Antibody replacements against immunity protein 51

The target is immunity protein 51 of a polymorphic toxin system from Chitinophagaceae, possibly a single domain of it.

Target sequence: MERLSLEKETVHLDYTREGIPESVKNFRPNVFRDGDMYHCILGCDGDTAVFGSGNSIEEALLEWDHAYQDKMKK

Starting antibody, with heavy (H:) and light (L:) chains each numbered sequentially: VH: EVQLVESGGGLVQPGGSLRLSCAASGFSLNIFAMHWVRQAPGKGLEWVASINANKGTTYYADSVKGRFTISADTSKNTAYLQMNSLRAEDTAVYYCARALGPYGYGKLGGLRYWGQGTLVTVSS VL: DIQMTQSPSSLSASVGDRVTITCRASQSIGNYLAWYQQKPGKAPKLLIYSAYKLQSGVPSRFSGSRSGTDFTLTISSLQPEDFATYYCQQGDKYGYLWTFGQGTKVEIK

This is the structural model for those sequences.
Amino acid sequence: MERLSLEKETVHLDYTREGIPESVKNFRPNVFRDGDMYHCILGCDGDTAVFGSGNSIEEALLEWDHAYQDKMKK
Amino acid sequence: EVQLVESGGGLVQPGGSLRLSCAASGFSLNIFAMHWVRQAPGKGLEWVASINANKGTTYYADSVKGRFTISADTSKNTAYLQMNSLRAEDTAVYYCARALGPYGYGKLGGLRYWGQGTLVTVSS
Amino acid sequence: DIQMTQSPSSLSASVGDRVTITCRASQSIGNYLAWYQQKPGKAPKLLIYSAYKLQSGVPSRFSGSRSGTDFTLTISSLQPEDFATYYCQQGDKYGYLWTFGQGTKVEIK
């Protein structure tokens, strides 16, 4: 499944920054801006994809990490 | 820029059919669910139907089950509402709307983006 | 099925008043609730999501709170532009959005 239109609003992370979750450093999900929100996505199938979102890049990464950890429990 | 544009509204007789379209841009229906919400003149908001286009999963309000069908063409990034067996009480402005966040992430479930609405009038 | 009971159905208030609007869910819905403002002839505008979180661009006089299954929208000091109809909406943990409350029309006295 193609990630339609994600590339034109892509956020390029500096993975050396403090506060980047280890899961995000390891898997490098796509991060992009969507209006006043940021989304962090890994995968192309909506049911198997891991999503995190927030009003800031930091919030989106933290929410992605939480979603990843929850998915790993299952 | 996220945009939603409804079309297909109009005047139709009871028992008739209409198909509404919601053309989406600035995001992918493969990632975000699409919702239809209607509002009868002078009345409140009523959720009608939702679709997860990637899985083809659909949800309907009891008031429209069996009469309305929500669908999507992800290659055109467009959702549709096929309305059959229309009744006078289906007269409303129909909005398509998208939540803040992608499907599967309920913390961002508020409907941030709305179309302008399209009027459906069911009258003899 | 979850029912959302919104009260009051209408109210009159003066500029500067504190206004509260309540939605009650028939069973627990966690924090999966949104609040909207709607003016005549316009699409609804999202005010609050996740019961508490203020949408970007919404004035800070708006706030949301929850006590069990009771959710409250508060306008701390009513302004002329706040005269509108307000709706709550129940969502779920997967992000699908379901029942709206019946609405509260706020009129300026």

Every structure and outcome here is a computed prediction, and none has been measured.

Trial 1. We begin in CDR-H3 with L to N at position H:108 and R to L at H:112. The leucine lies against target M37 and S53, and the arginine grazes D36; unprefixed residues are always the target's. Predicted affinity is essentially unchanged, so the starting design remains the current lead. The variant cannot be placed reliably, which leaves its contacts unknown.

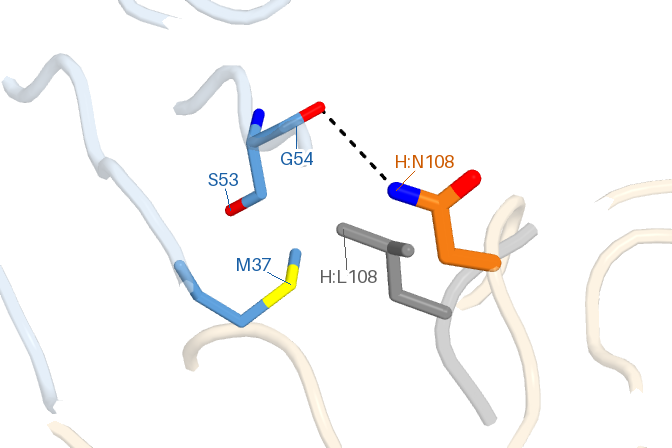
L to N at H:108 near target M37, S53 and G54, with the old side chain gray, the new orange and the target blue. Each close-up shows one of several predicted models, with close polar atoms joined by dashes; some don't hold up in repeat predictions, and the text doesn't count them.

Trial 2. Next come F to Y at H:32 in CDR-H1, N to R at H:54 in CDR-H2 and L to F at H:100 in CDR-H3. H:F32 brushes D34 and H39, H:N54 brushes M1 and C44, and H:L100 rests on M37. Predicted affinity falls. The binding geometry is uncertain, though crowding is plausible, since every replacement adds bulk.

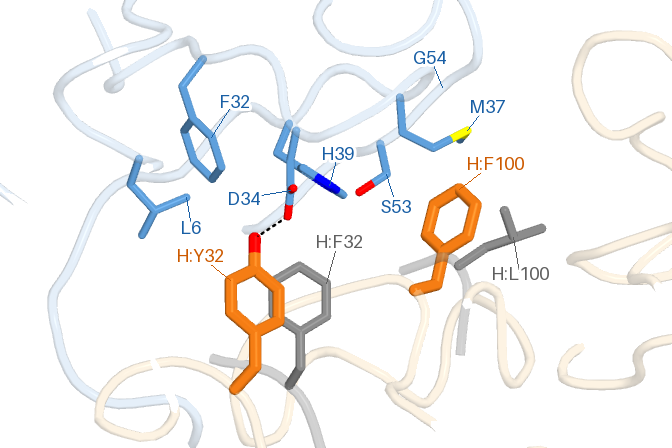
L to F at H:100 and F to Y at H:32, with target D34, M37 and H39.

Trial 3. We try S to N at H:28, a CDR-H1 position with no lasting contact, and L to M at H:100, against M37. This variant is expected to be a stronger binder and becomes the current lead. H:N28 skims R3 and S5, while H:I31 leaves L6. H:M100 stays on M37 and adds a backbone hydrogen bond to H39. Flexible methionine may let the loop settle, though either replacement could be responsible.

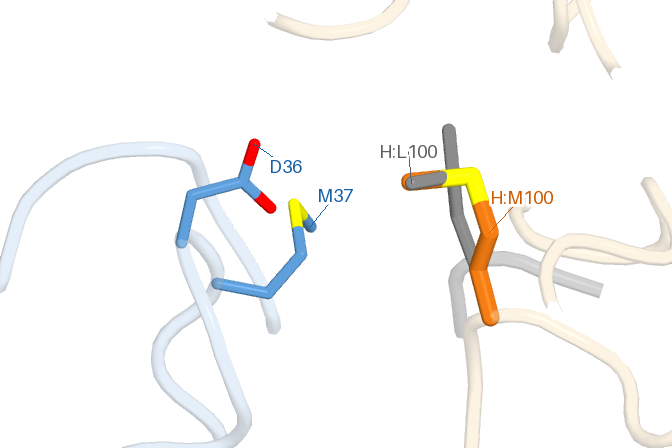
L to M at H:100 beside target D36 and M37.

Trial 4. The replacements are G to N at H:26 and I to V at H:31, in CDR-H1, and Y to H at L:94 in CDR-L3. Only H:I31 holds a steady contact, with L4. Predicted affinity rises, and all three carry forward. H:V31 now sits on L6, while the others remain out of contact. The smaller valine may fit this hydrophobic spot better, but it is not tested alone.

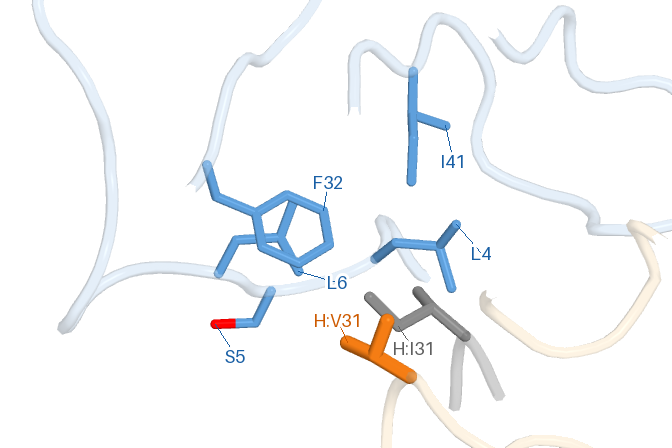
I to V at H:31 among target L4, S5 and L6.

Trial 5. Here we make M to L at H:100 and Y to W at H:103, both in CDR-H3. H:M100 engages M37 and H39, and H:Y103 leans on L4. We expect a weaker binder. Leucine keeps M37 but the backbone hydrogen bond disappears, and tryptophan lies on G46 instead of L4. Either change could account for the decline.

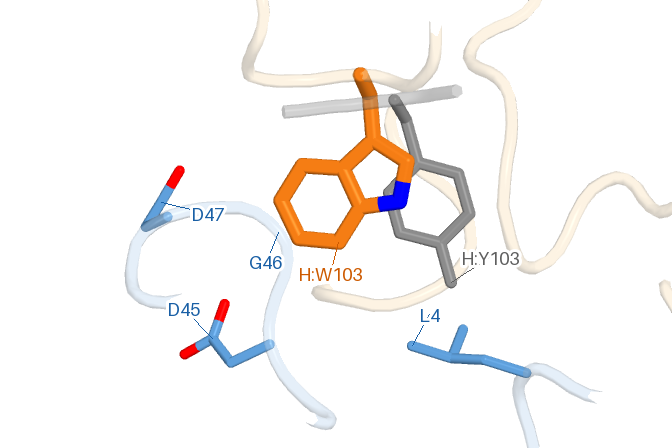
Y to W at H:103, with target L4, D45, G46 and D47.

Trial 6. Now take V to W at H:31, which sits on L6, and L to F at H:108, now only lightly touching M37 and S53. Predicted affinity falls sharply. No dependable structure emerges, but rigid aromatic rings may be too large for one or both sites.

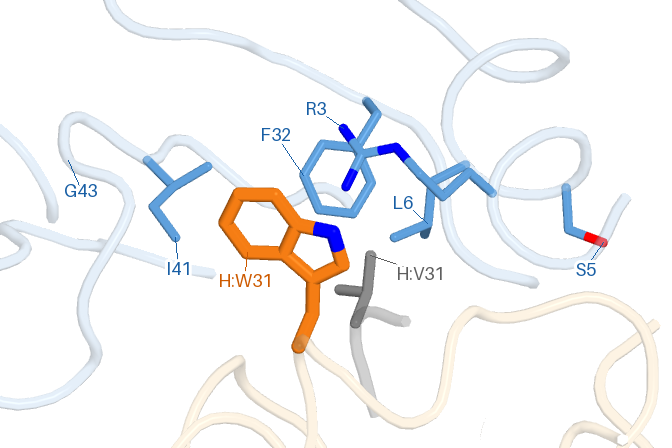
V to W at H:31 near target S5, L6 and I41.

Trial 7. This combines K to R at H:55 in CDR-H2 with M to T at H:100 and Y to I at H:105 in CDR-H3. H:K55 forms salt bridges with D45 and D47, H:M100 meets M37 and H39, and H:Y105 covers F51 and S53. The result is expected to be a weaker binder. Arginine keeps only D47, threonine only M37 and isoleucine only F51, so the cost may be shared.

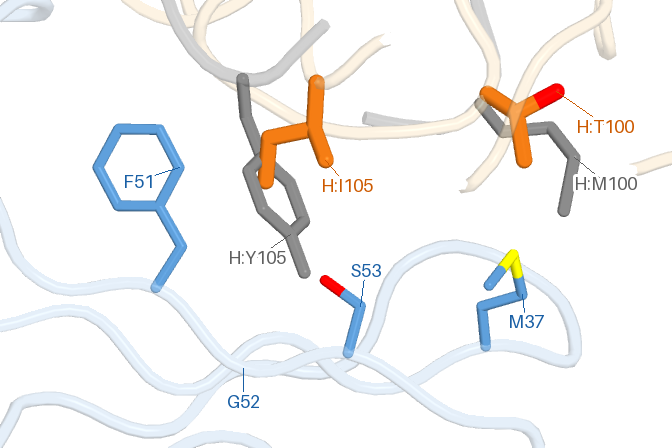
M to T at H:100 and Y to I at H:105, with target M37, F51 and S53.

Trial 8. We pair V to F at H:31 with N to R at H:54, and add Y to F at H:105. The old residues touch, respectively, L6, the edge of E2, and F51 with S53. Predicted affinity drops steeply. Without a trustworthy placement, we can only suspect the ring at H:31, the long arginine or the missing hydroxyl.

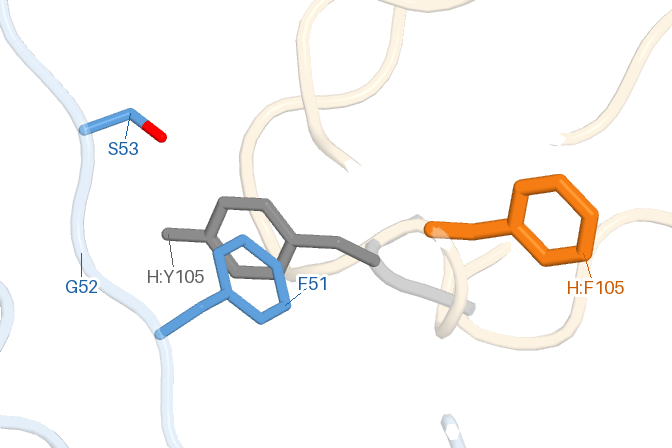
Y to F at H:105 beside target F51, G52 and S53.

Trial 9. In CDR-H3 we make R to S at H:98, R to S at H:112 and Y to G at H:113. The arginines form salt bridges with D34 and D36, respectively, and the tyrosine grazes D34 and G35. A much weaker binder is predicted. The new contacts are unresolved, but short, neutral serines cannot supply the charge that complements these aspartates, a likely cost.

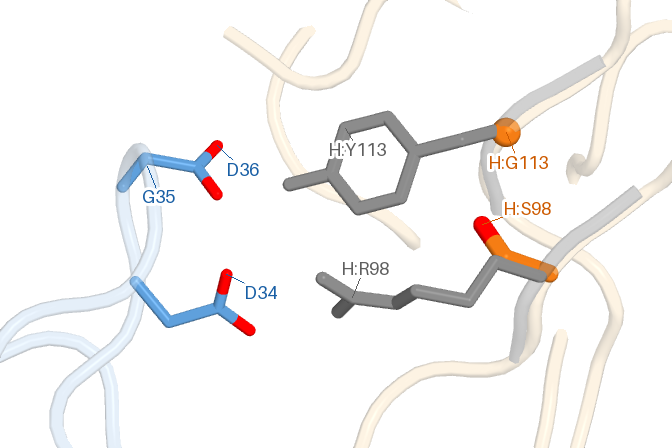
R to S at H:98 and Y to G at H:113, overlaid on the earlier pose, with target D34, G35 and D36.

Trial 10. In CDR-H1 we try N to I at H:30, which brushes L4, and V to L at H:31, on L6. Predicted affinity falls. H:L31 retains L6, and H:I30 settles against E2. A nonpolar group beside glutamate may be a poor match, though the contacts offer no clear explanation.

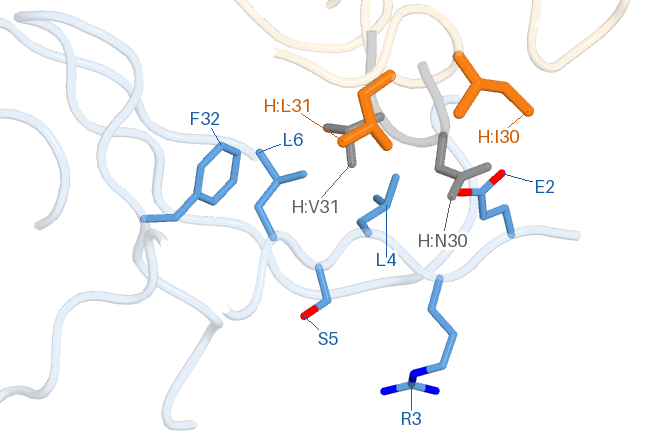
N to I at H:30 and V to L at H:31, with target E2, L4 and L6.

Trial 11. The replacements are V to Q at H:31, R to H at H:98 and L to W at H:108. Valine meets L6, arginine pairs with D34, and leucine skims M37 and S53. We expect a far weaker binder. Its geometry is unclear, but glutamine is polar for a leucine neighbour, histidine is short and mostly uncharged, and tryptophan is bulky.

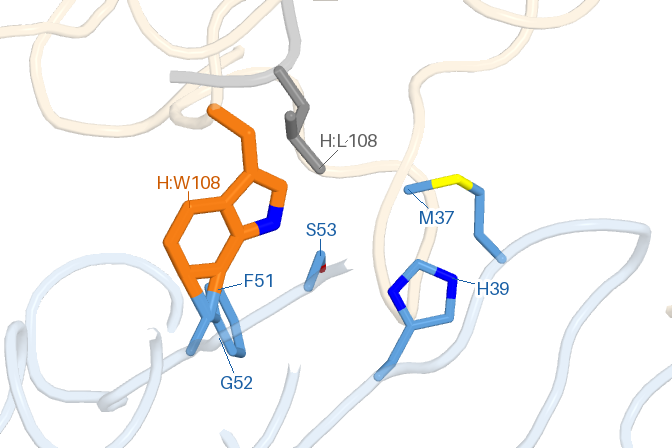
L to W at H:108 near target M37, F51 and S53.

Trial 12. Consider F to M at H:32, R to F at H:98 and G to L at H:104 in CDR-H3. H:F32 lies against target F32, D34 and H39, H:R98 pairs with D34, and H:G104 just reaches G46 and F51. Predicted affinity falls a long way. No reliable pose results. Again the charge facing D34 is removed, although losing the ring or glycine's flexibility could also matter.

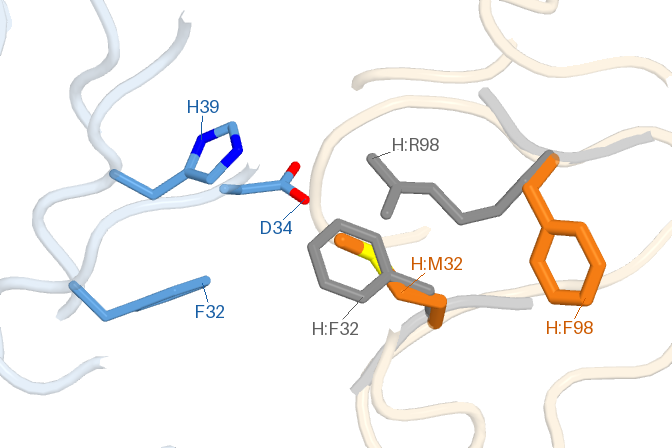
F to M at H:32 and R to F at H:98, superimposed on the earlier pose, with target F32, D34 and H39.

Trial 13. We make N to M at H:30, near L4; K to Q at H:55, paired with D45 and D47; and Y to V at H:105, on F51 and S53. This is expected to be a weaker binder. H:M30 still brushes L4, H:Q55 merely rests on D45, and H:V105 keeps only F51. A new hydrogen bond from H:N54 to the C44 backbone apparently cannot offset the lost charge pairing and coverage.

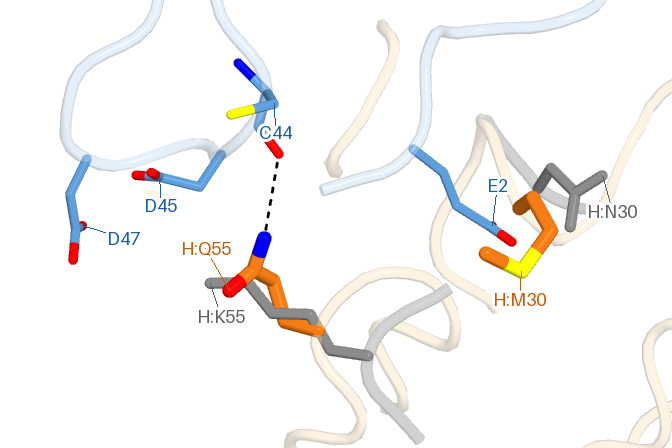
K to Q at H:55 and N to M at H:30, with target E2, C44, D45 and D47.

Trial 14. Next are A to V at H:33 in CDR-H1, Y to R at L:32 in CDR-L1 and W to V at L:98 in CDR-L3. None of these positions steadily touches the target. Predicted affinity rises greatly, and this becomes the current lead. The new residues make no lasting contact either, but the antibody shifts. H:F32 trades target F32 for L6, H:Y103 hydrogen-bonds to the S5 backbone, and L:Y49 meets M37. The H:M100 bond to H39 and the H:K107 salt bridge with E63 disappear. The effect is probably indirect, through loop shape or chain pairing, and no single replacement can take the credit.

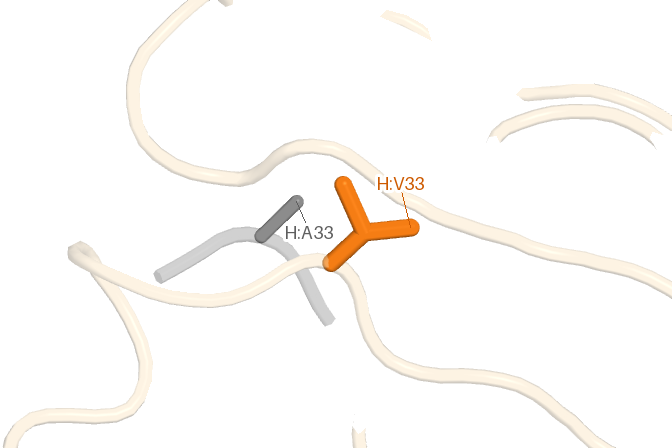
A to V at H:33, with no target residue close enough to draw.

Trial 15. We try R to Y at H:112, the partner of D36, and Y to P at L:49, a framework residue on M37. Predicted affinity falls sharply. H:Y112 only grazes D36, and proline loses M37. The antibody shifts: H:F32 leaves D34, and H:Y103 gives up S5 and F51 for G46. H:Y113 gains a hydrogen bond to the D34 backbone, seemingly too little to make up for the lost charge and packing.

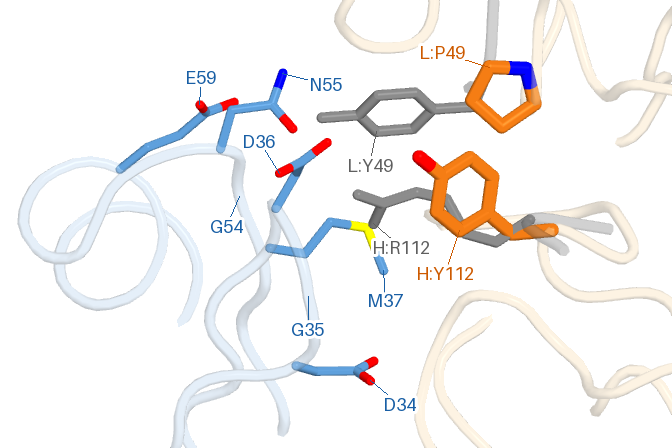
Y to P at L:49 and R to Y at H:112, with target D34, D36 and M37.

Trial 16. Now come V to I at H:31, on L6; M to F at H:100, on M37; and H to Y at L:94, just touching D47. We expect a much weaker binder. H:F100 keeps M37 and L:Y94 gains packing and a hydrogen bond with D47, but H:I31 scarcely reaches L6. In the shifted complex, H:F32 loses L6 and D34, and H:Y103 loses S5. Added bulk may unseat the heavy-chain loops.

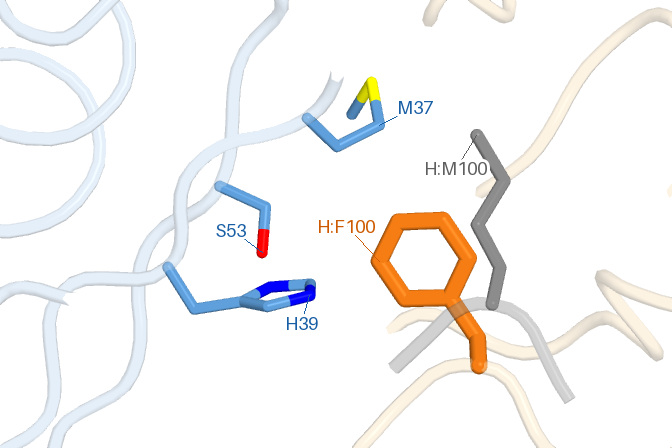
M to F at H:100 beside target M37, H39 and S53.

Trial 17. We make Y to N at H:103, Y to L at H:113 and S to G at L:56 in CDR-L2. H:Y103 contacts L4, F51 and the S5 backbone, H:Y113 skims D34 through D36, and L:S56 rests on D36. Predicted affinity drops heavily. H:N103 only brushes G46 and F51, H:L113 loses contact, and L:G56 hardly reaches D36. Although H:R112 gains a hydrogen bond to the D34 backbone, the smaller side chains probably surrender too much surface.

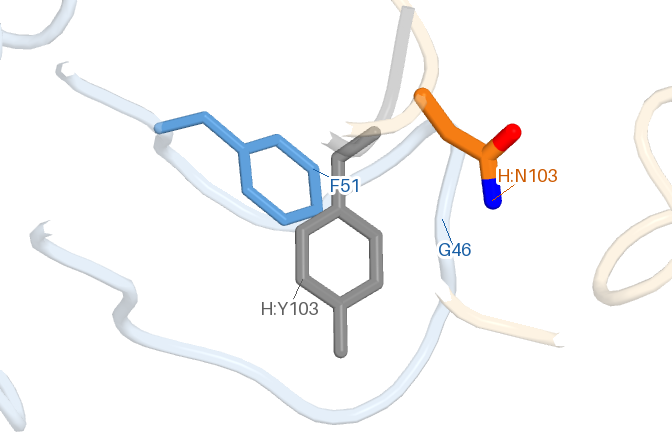
Y to N at H:103 near target G46 and F51, with the old binder overlaid on the new pose.

The best design overall comes from trial 14 and carries the replacements of trials 3 and 4. It is predicted to bind far more strongly than the start, with moderate confidence in its interface.

Final sequence: VH: EVQLVESGGGLVQPGGSLRLSCAASNFNLNVFVMHWVRQAPGKGLEWVASINANKGTTYYADSVKGRFTISADTSKNTAYLQMNSLRAEDTAVYYCARAMGPYGYGKLGGLRYWGQGTLVTVSS VL: DIQMTQSPSSLSASVGDRVTITCRASQSIGNRLAWYQQKPGKAPKLLIYSAYKLQSGVPSRFSGSRSGTDFTLTISSLQPEDFATYYCQQGDKHGYLVTFGQGTKVEIK

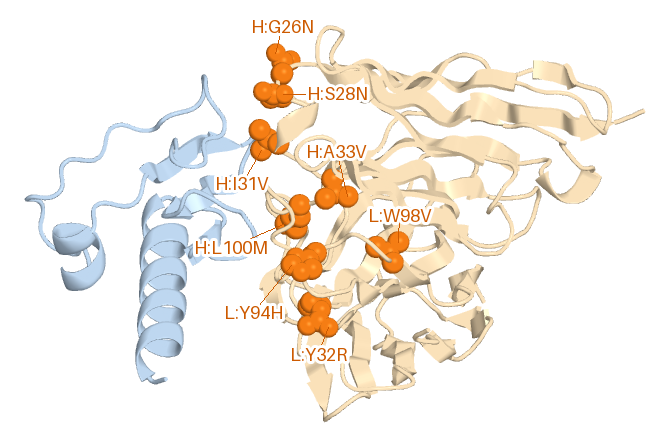
The final complex, with the target pale blue, the antibody pale orange and side chains that differ from the start as orange spheres.

So what does this target want? The predictions favor positive side chains facing its acidic patches: H:R98 at D34, H:R112 at D36, and H:K55 at D45 and D47. For hydrophobic packing, they favor compact H:V31 and aromatic H:F32 on L6, flexible H:M100 and aromatic L:Y49 on M37, and H:P102, H:Y103 and H:Y105 around F51, with H:Y103 also reaching the S5 backbone. The final model adds L:K53 at E59 and E63 and H:N28 at E7, and positions outside the contact surface appear to help set the pose.

The predictions disfavor neutralizing H:55 or H:98, enlarging H:V31, placing rings at H:100 or H:108, and trimming the contacting tyrosines. Since replacements always came in groups, these preferences are inferences from combinations.